Designing an antibody Fv against L-rhamnose mutarotase

Our target is L-rhamnose mutarotase from Sphingomonadaceae: MTNSKRLCLALDLRDDAAAIAEYDRIHAAGAVPAPVNANLRSAGIIDMEIWRVANRLVMICEVTETFDGFGQADHSNAEIRAWDVLTSSLQSPIDGADAVGWAEMRRVYNLADQA

We start from this Fv, numbered sequentially along each chain: VH: QVQLQESGAELVRPGASVKLSCKASGYTFTFNAMNWVKQRPGQGLEWIGNIKPGKGITNYNQKFKDKATLTVDKSSNTAYIQLSSPTSEDSAVYYCTRLFFQYAYWGQGTTLTVSA VL: DIQLTQSPALMSASPGEKVTMTCSASSSVGPMYWYQQKPRSSPKPWIYLDSLLNSGVPARFSGSGSGTSYSLTISSMEAEDAATYYCQQRHSGRYTFGGGTKLELK

Structure prediction before any mutation:
Amino acid sequence: MTNSKRLCLALDLRDDAAAIAEYDRIHAAGAVPAPVNANLRSAGIIDMEIWRVANRLVMICEVTETFDGFGQADHSNAEIRAWDVLTSSLQSPIDGADAVGWAEMRRVYNLADQA
Amino acid sequence: QVQLQESGAELVRPGASVKLSCKASGYTFTFNAMNWVKQRPGQGLEWIGNIKPGKGITNYNQKFKDKATLTVDKSSNTAYIQLSSPTSEDSAVYYCTRLFFQYAYWGQGTTLTVSA
Amino acid sequence: DIQLTQSPALMSASPGEKVTMTCSASSSVGPMYWYQQKPRSSPKPWIYLDSLLNSGVPARFSGSGSGTSYSLTISSMEAEDAATYYCQQRHSGRYTFGGGTKLELK
Repeated sequence: MTNSKRLCLALDLRDDAAAIAEYDRIHAAGAVPAPVNANLRSAGIIDMEIWRVANRLVMICEVTETFDGFGQADHSNAEIRAWDVLTSSLQSPIDGADAVGWAEMRRVYNLADQA
Repeated sequence: QVQLQESGAELVRPGASVKLSCKASGYTFTFNAMNWVKQRPGQGLEWIGNIKPGKGITNYNQKFKDKATLTVDKSSNTAYIQLSSPTSEDSAVYYCTRLFFQYAYWGQGTTLTVSA
Repeated sequence: DIQLTQSPALMSASPGEKVTMTCSASSSVGPMYWYQQKPRSSPKPWIYLDSLLNSGVPARFSGSGSGTSYSLTISSMEAEDAATYYCQQRHSGRYTFGGGTKLELK
């Protein structure tokens, strides 16, 4: 059995209707460049969903033991670099967070821990 | 919030092995690589290498492959760098740093002095 | 192995002056990252993805470049900008820093 872990991350979009609409559009099914998707899988990500309400994003992903937080990822591919620049231009750090980008969320409740 | 708390300053004699630590909090330690960076007084930054804590997989800058050994203790969320046979060339500040997506988080640094 | 060369190694600027420093790569890299470091402090992430400013970085800073040539610009020098600036590339899982540009207040 391969060890895996669910990660939950938060980030905001710029609070700008055009930026929010653009984010939804470029992440629609079939819209993301194939090399971007392949890079995510090769980085040890088994599954990833991004959810939005207003300008708030939540990423829920499942990662394997090989996941390195993208610190070792090779960004030599120009399409991947362009994607990173595009998505970063629509995003905004969460107020009060110490992170520039995606912040890992702390689980504060788990029903299973309640016996 | 992400915090990387490094061990305190060290003064060692040449040849006495030394191990510096970096305690991580605020993120999932076992699923995120930890990097180490060296800075000699008045000099620039040098990447030493990193370690993926899950399976202890390491990647070293060739310059440091015979000098540094990176390890982790998953139960305490702590990364370590051990320096073999220290010389005066190893006197420096050692930083731990975490890369996540495009972003970097840095510890405060540990000063190592190797006495003559 | 990719080497980054920062120029100049040392420069001064008076308040209000435009400052430009460069980072040249031995082969094509990208994206470029920049750090600000003040004495007795760890490096602070400053510019990411060539040109995007980290949170809290003043708008007078900008980054540009592609391929082998990158720059960091301060449109109008302020006293608090005196620091050493490092570029960093992350190509092929091997990280390289430039030698730094020390910027002093004249």

Every structure and outcome here is a computed prediction, and none has been confirmed by experiment.

In the first round, scoring heavy-chain K55I + light-chain L52F suggests better predicted binding, and we keep both. Heavy-chain I55 trades a salt bridge with target E65 for packing against E65 and T66, while heavy-chain N32 loses its hydrogen bond to target D68. Light-chain L52 only grazes a target helix, whereas phenylalanine lies across its V85, S88 and S89. Broader packing at either site could explain the gain.

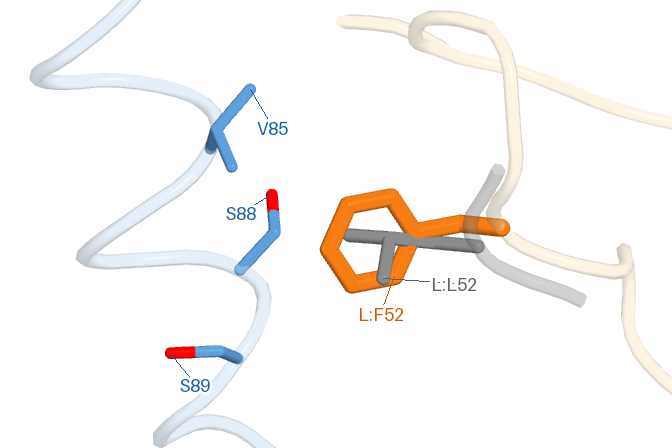
Light-chain L52F, with the old side chain gray, the new one orange, and target V85, S88 and S89 blue. Only one of the repeated predictions is pictured each time, with dashes for its possible hydrogen bonds; a bond that most other predictions lack is treated as absent in the text.

If heavy-chain Y105V + light-chain F52V is made, binding is expected to be poorer. The heavy-chain valine loses tyrosine's faint contact with target D98 and V100, and the light-chain valine reaches only target V85. Either may simply be too short.

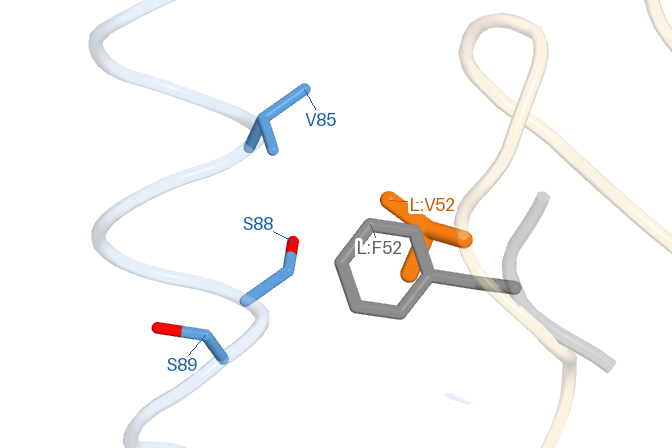
Light-chain F52V beside target V85, S88 and S89.

The light-chain F52Q + R94L variant is predicted to bind far less avidly than the best design so far. Glutamine replaces the ring covering the target helix, while light-chain R94 has no lasting contact to lose. The variant cannot be placed reliably, so its new contacts are unknown.

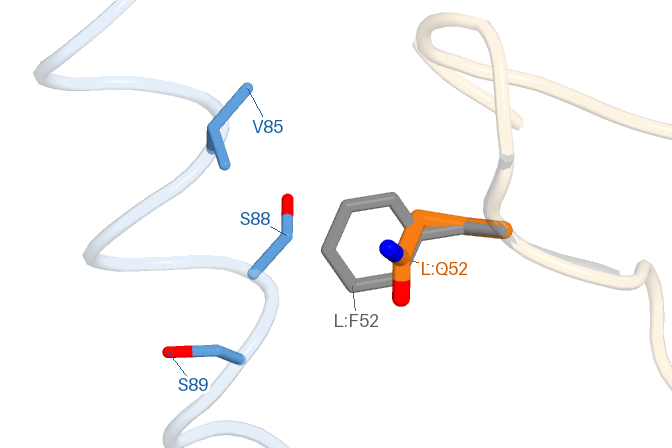
Light-chain F52Q laid onto the earlier pose, with target V85, S88 and S89.

With light-chain L49S + S92R, the modelled binder grips the target far worse and finds no convincing position. Serine shortens a side chain that rests against target D84, and arginine adds bulk and charge at a site without steady contact. We cannot separate their effects.

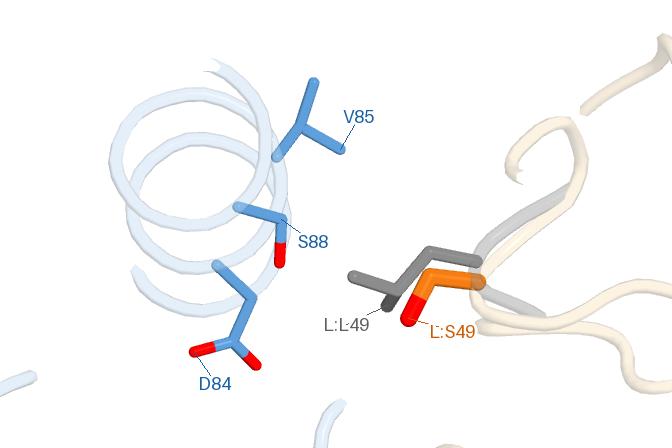
Light-chain L49S laid onto the earlier pose, with target D84, V85 and S88.

Introduced into the best design so far, heavy-chain Y27W + N32H produces a large loss in computed binding. Heavy-chain Y27 skims target E104, and heavy-chain N32 skims target F67, D68 and G69. Both replacements are larger, so crowding is plausible, but we have no trustworthy complex to check.

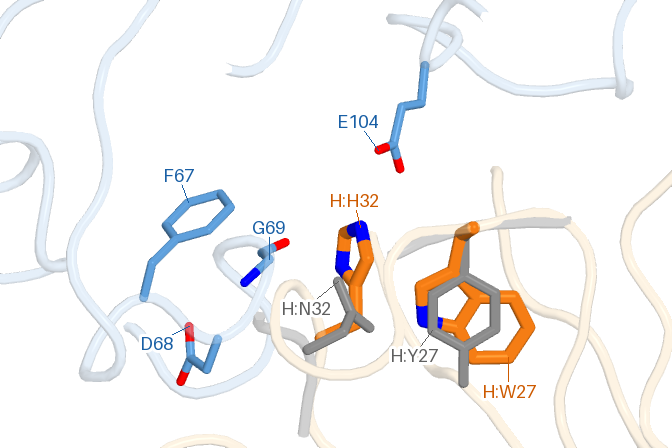
Heavy-chain Y27W + N32H laid onto the earlier pose, with target F67, D68, G69 and E104.

It would seem that heavy-chain Q102Y + light-chain P31F leaves predicted affinity far higher, and both go forward. Tyrosine keeps glutamine's hydrogen bond to target D84 and adds packing there. Phenylalanine keeps proline's contacts with target H75 and R81 and extends to D84 and V85. Elsewhere, heavy-chain N32 and the backbone of heavy-chain A33 gain hydrogen bonds to target D68. The rings probably cover the helix more fully, though neither can take sole credit.

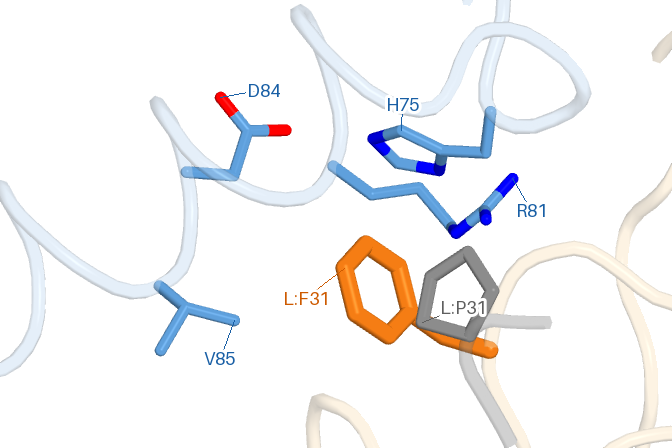
Light-chain P31F beside target H75, R81, D84 and V85.

Scoring heavy-chain Y27L + light-chain Y48D suggests poorer predicted binding. Leucine brushes target E104 much as tyrosine does, but aspartate gives up the packing on target V100. Heavy-chain F31 also loses contact with target K5 and V63. New polar contacts, including a salt bridge from heavy-chain K52 to target D68, apparently fail to compensate.

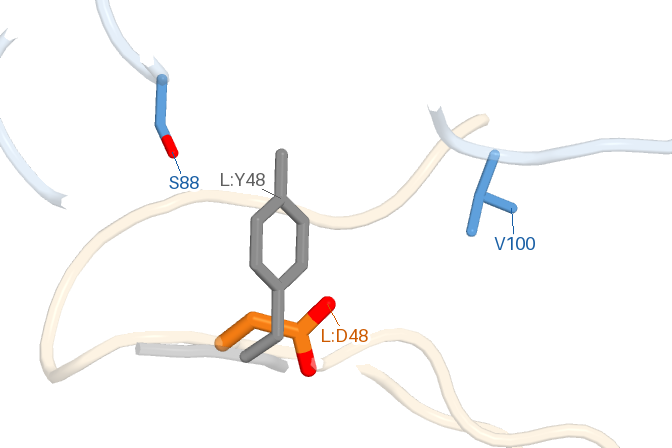
Light-chain Y48D with target S88 and V100.

If heavy-chain L99F is made, binding is expected to be comparable, and we keep the leucine. It only just reaches target G69, and phenylalanine makes no stable target contact. Heavy-chain F101 loses a backbone hydrogen bond to target G69 as light-chain Y95 gains a hydrogen bond to target Q72, perhaps an even exchange.

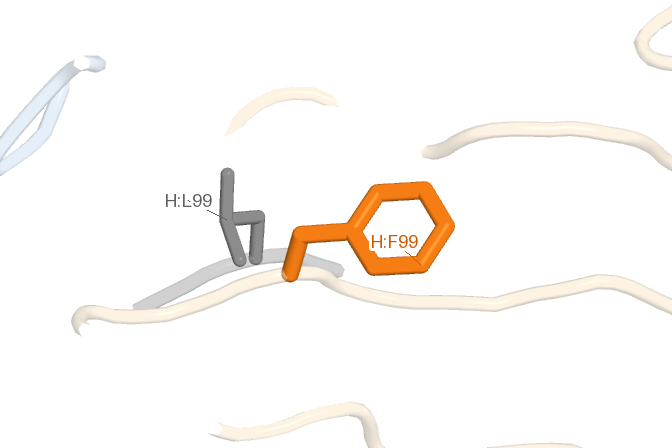
Heavy-chain L99F, with no target residue close enough to draw.

The light-chain F31Y variant is predicted to bind far less avidly than the best design so far. Tyrosine still lies against target H75, R81 and D84, and even hydrogen bonds to the R81 backbone. However, it loses target V85, and heavy-chain N32 loses its bond to target D68. Accommodating the hydroxyl may pull the ring away from more valuable nonpolar packing.

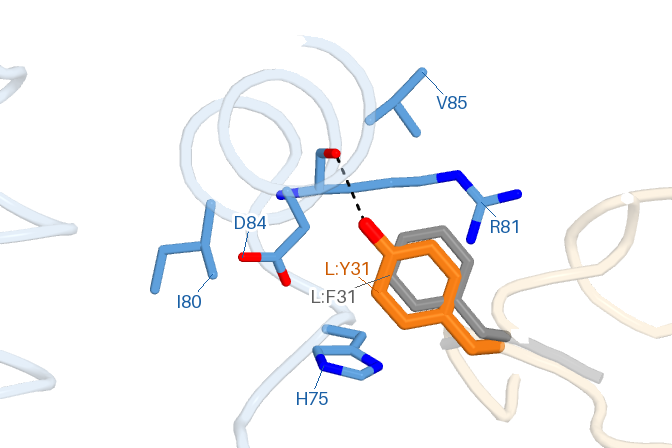
Light-chain F31Y among target H75, I80, R81, D84 and V85.

With heavy-chain K52D + Y105W, the modelled grip is far worse and the placement uncertain. Heavy-chain K52 sits against target D68, so an aspartate there would plausibly be repelled. Tryptophan also enlarges a residue that just brushes target A99, and it may share the blame.

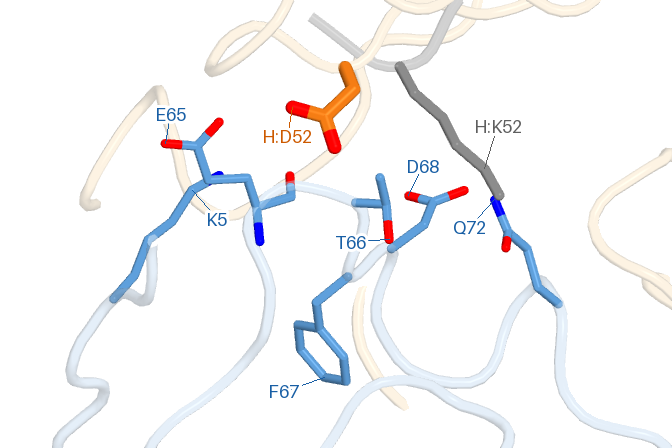
Heavy-chain K52D with target residues including E65, D68 and Q72.

Introduced into the best design so far, light-chain F52L + N54L produces a large loss in predicted binding. Light-chain L52 retains only a trace of contact with target S88, while light-chain L54 meets target V100 as asparagine does. Heavy-chain Y103 also slips off target D98 and A99. The missing ring is a natural suspect, though this round does not isolate it.

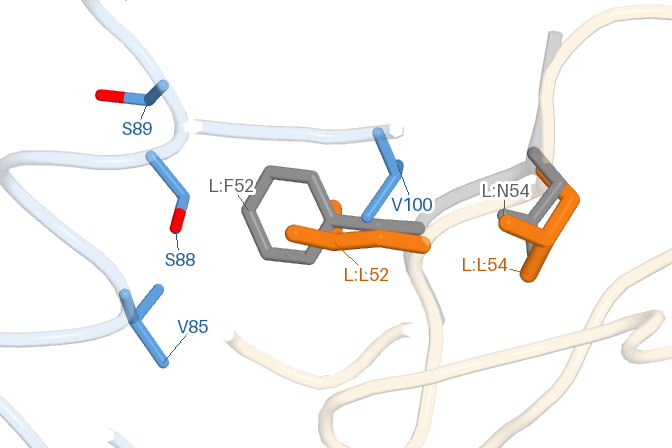
Light-chain F52L + N54L with target V85, S88, S89 and V100.

It would seem that light-chain F31M + S55D leaves computed affinity far lower, with no dependable structure. Methionine replaces the flat ring on the target helix with a flexible chain, and aspartate brings negative charge to a position that grazes target D98. Either could be costly.

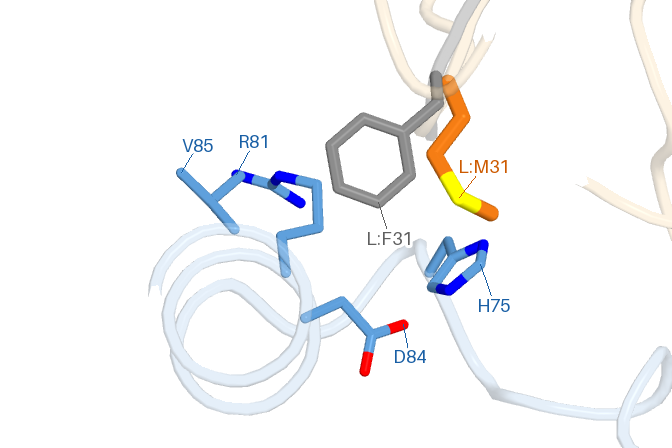
Light-chain F31M laid onto the earlier pose, with target H75, R81, D84 and V85.

Scoring heavy-chain Y105D + light-chain F31R suggests far poorer predicted binding. The new contacts are unresolved, but the old ones hint at repulsion. Arginine replaces a ring lying against target R81, and aspartate goes near target A99, next to the acidic D98.

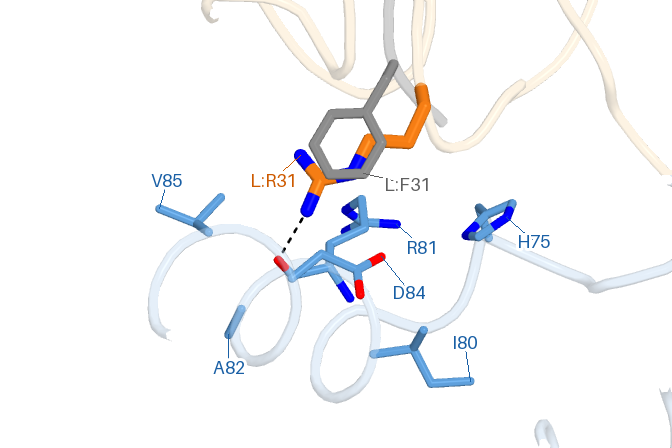
Light-chain F31R with target residues including H75, R81, D84 and V85.

If light-chain F31P + F52K is made, binding is expected to be far poorer. Proline holds only target H75, and lysine only target S88, so neither covers target V85. A new salt bridge between light-chain D50 and target R81 appears to be a poor replacement for the aromatic packing.

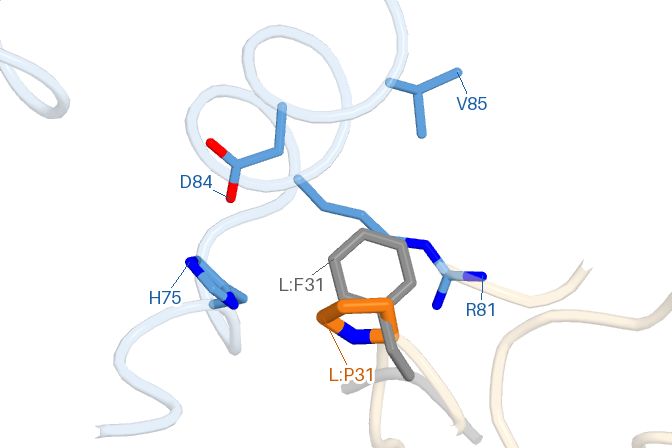
Light-chain F31P beside target H75, R81, D84 and V85.

The heavy-chain F101S + Y102V variant is predicted to bind far less avidly, and has no credible placement. Serine removes a ring that touches target F70 and W102. Valine removes the ring against target D84, and its side chain cannot hydrogen bond. This round alone cannot tell us which matters.

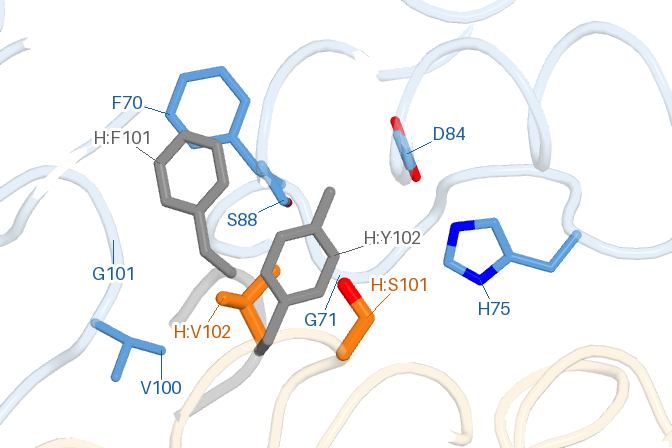
Heavy-chain F101S + Y102V laid onto the earlier pose, with target residues including F70, H75 and D84.

With heavy-chain F101S alone, the modelled binder grips the target better, and we keep the substitution. Phenylalanine's packing on target F70 and W102 and its backbone hydrogen bond to target G69 give way to glancing contacts, while heavy-chain Y105 settles against target A99. These contacts do not really explain the gain. The result does, however, implicate heavy-chain Y102V in the previous round's loss.

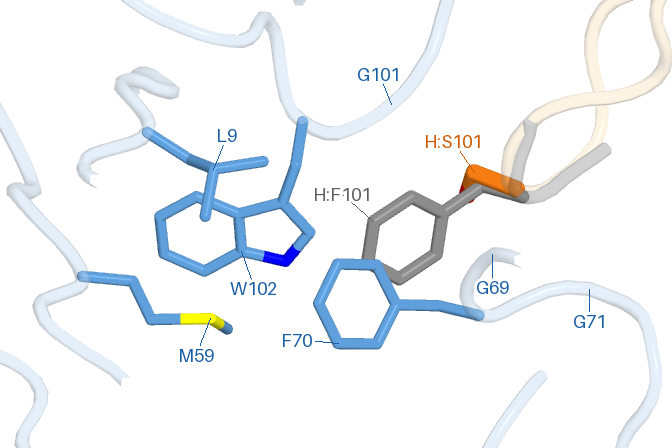
Heavy-chain F101S with target residues including G69, F70, G101 and W102.

Introduced into the best design so far, heavy-chain Y103D + light-chain Y48I produces a large loss in computed binding. Both new residues still contact target V100, and aspartate hydrogen bonds to its backbone. But heavy-chain position 103 no longer covers target D98 and A99, and its new charge may sit badly near that acidic loop.

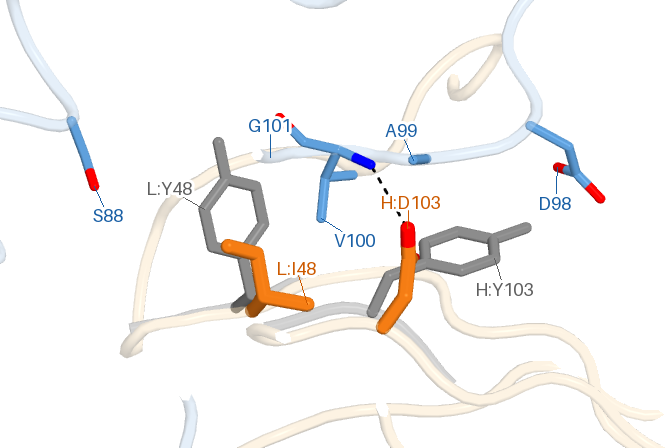
Heavy-chain Y103D + light-chain Y48I with target S88, D98, A99, V100 and G101.

It would seem that heavy-chain A33S leaves predicted affinity about where it was, so alanine stays. Serine keeps the backbone hydrogen bond to target D68 and adds another through its hydroxyl. That bond may only repay the cost of shedding water.

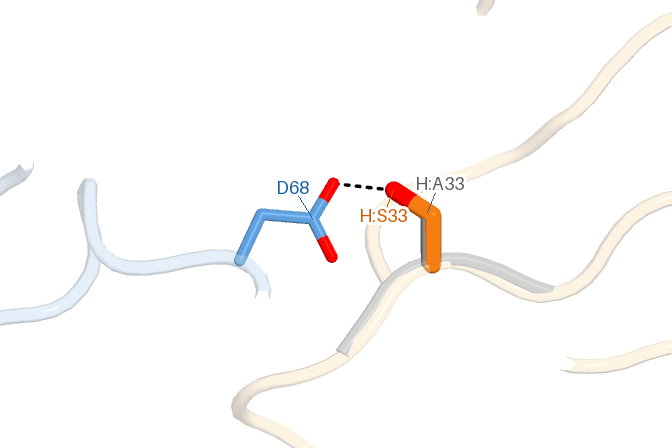
Heavy-chain A33S beside target D68.

The best design overall carries heavy-chain K55I + F101S + Q102Y and light-chain P31F + L52F. It is predicted to bind far better than the starting design, through a confidently modelled interface.

Here is its sequence: VH: QVQLQESGAELVRPGASVKLSCKASGYTFTFNAMNWVKQRPGQGLEWIGNIKPGIGITNYNQKFKDKATLTVDKSSNTAYIQLSSPTSEDSAVYYCTRLFSYYAYWGQGTTLTVSA VL: DIQLTQSPALMSASPGEKVTMTCSASSSVGFMYWYQQKPRSSPKPWIYLDSFLNSGVPARFSGSGSGTSYSLTISSMEAEDAATYYCQQRHSGRYTFGGGTKLELK

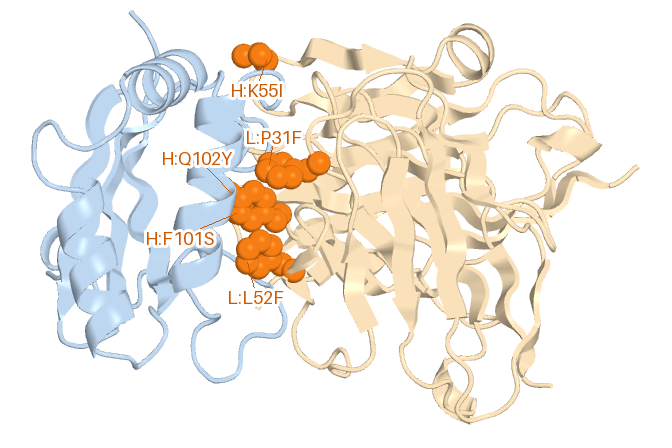
The whole final complex, with the target pale blue, the binder pale orange and the substituted side chains as orange spheres.

So what does this target want? The predictions favor aromatic cover along its helix from R81 to S89. That means phenylalanine at light-chain 31 and 52, and a tyrosine at heavy-chain 102 that both packs against and hydrogen bonds to target D84. The clearest case is light-chain 31, where even tyrosine does far worse. Support for light-chain F52 is consistent but comes only from paired substitutions.

Around the target loop from D98 to V100, the predictions favor keeping heavy-chain Y103 and Y105 and light-chain Y48, again on paired evidence. Target D68 is met by heavy-chain N32, K52 and the A33 backbone. Heavy-chain 101 does better with a small serine than with phenylalanine, while the neighboring heavy-chain F100 covers target L9, F70 and W102. Heavy-chain T28 and F31 contact the target around K5 but are never varied, and heavy-chain I55 is never tested alone.

The predictions argue against shrinking or charging the rings on the helix, against placing aspartate near target D68 or D98, and against trading broad packing for an extra hydrogen bond or salt bridge.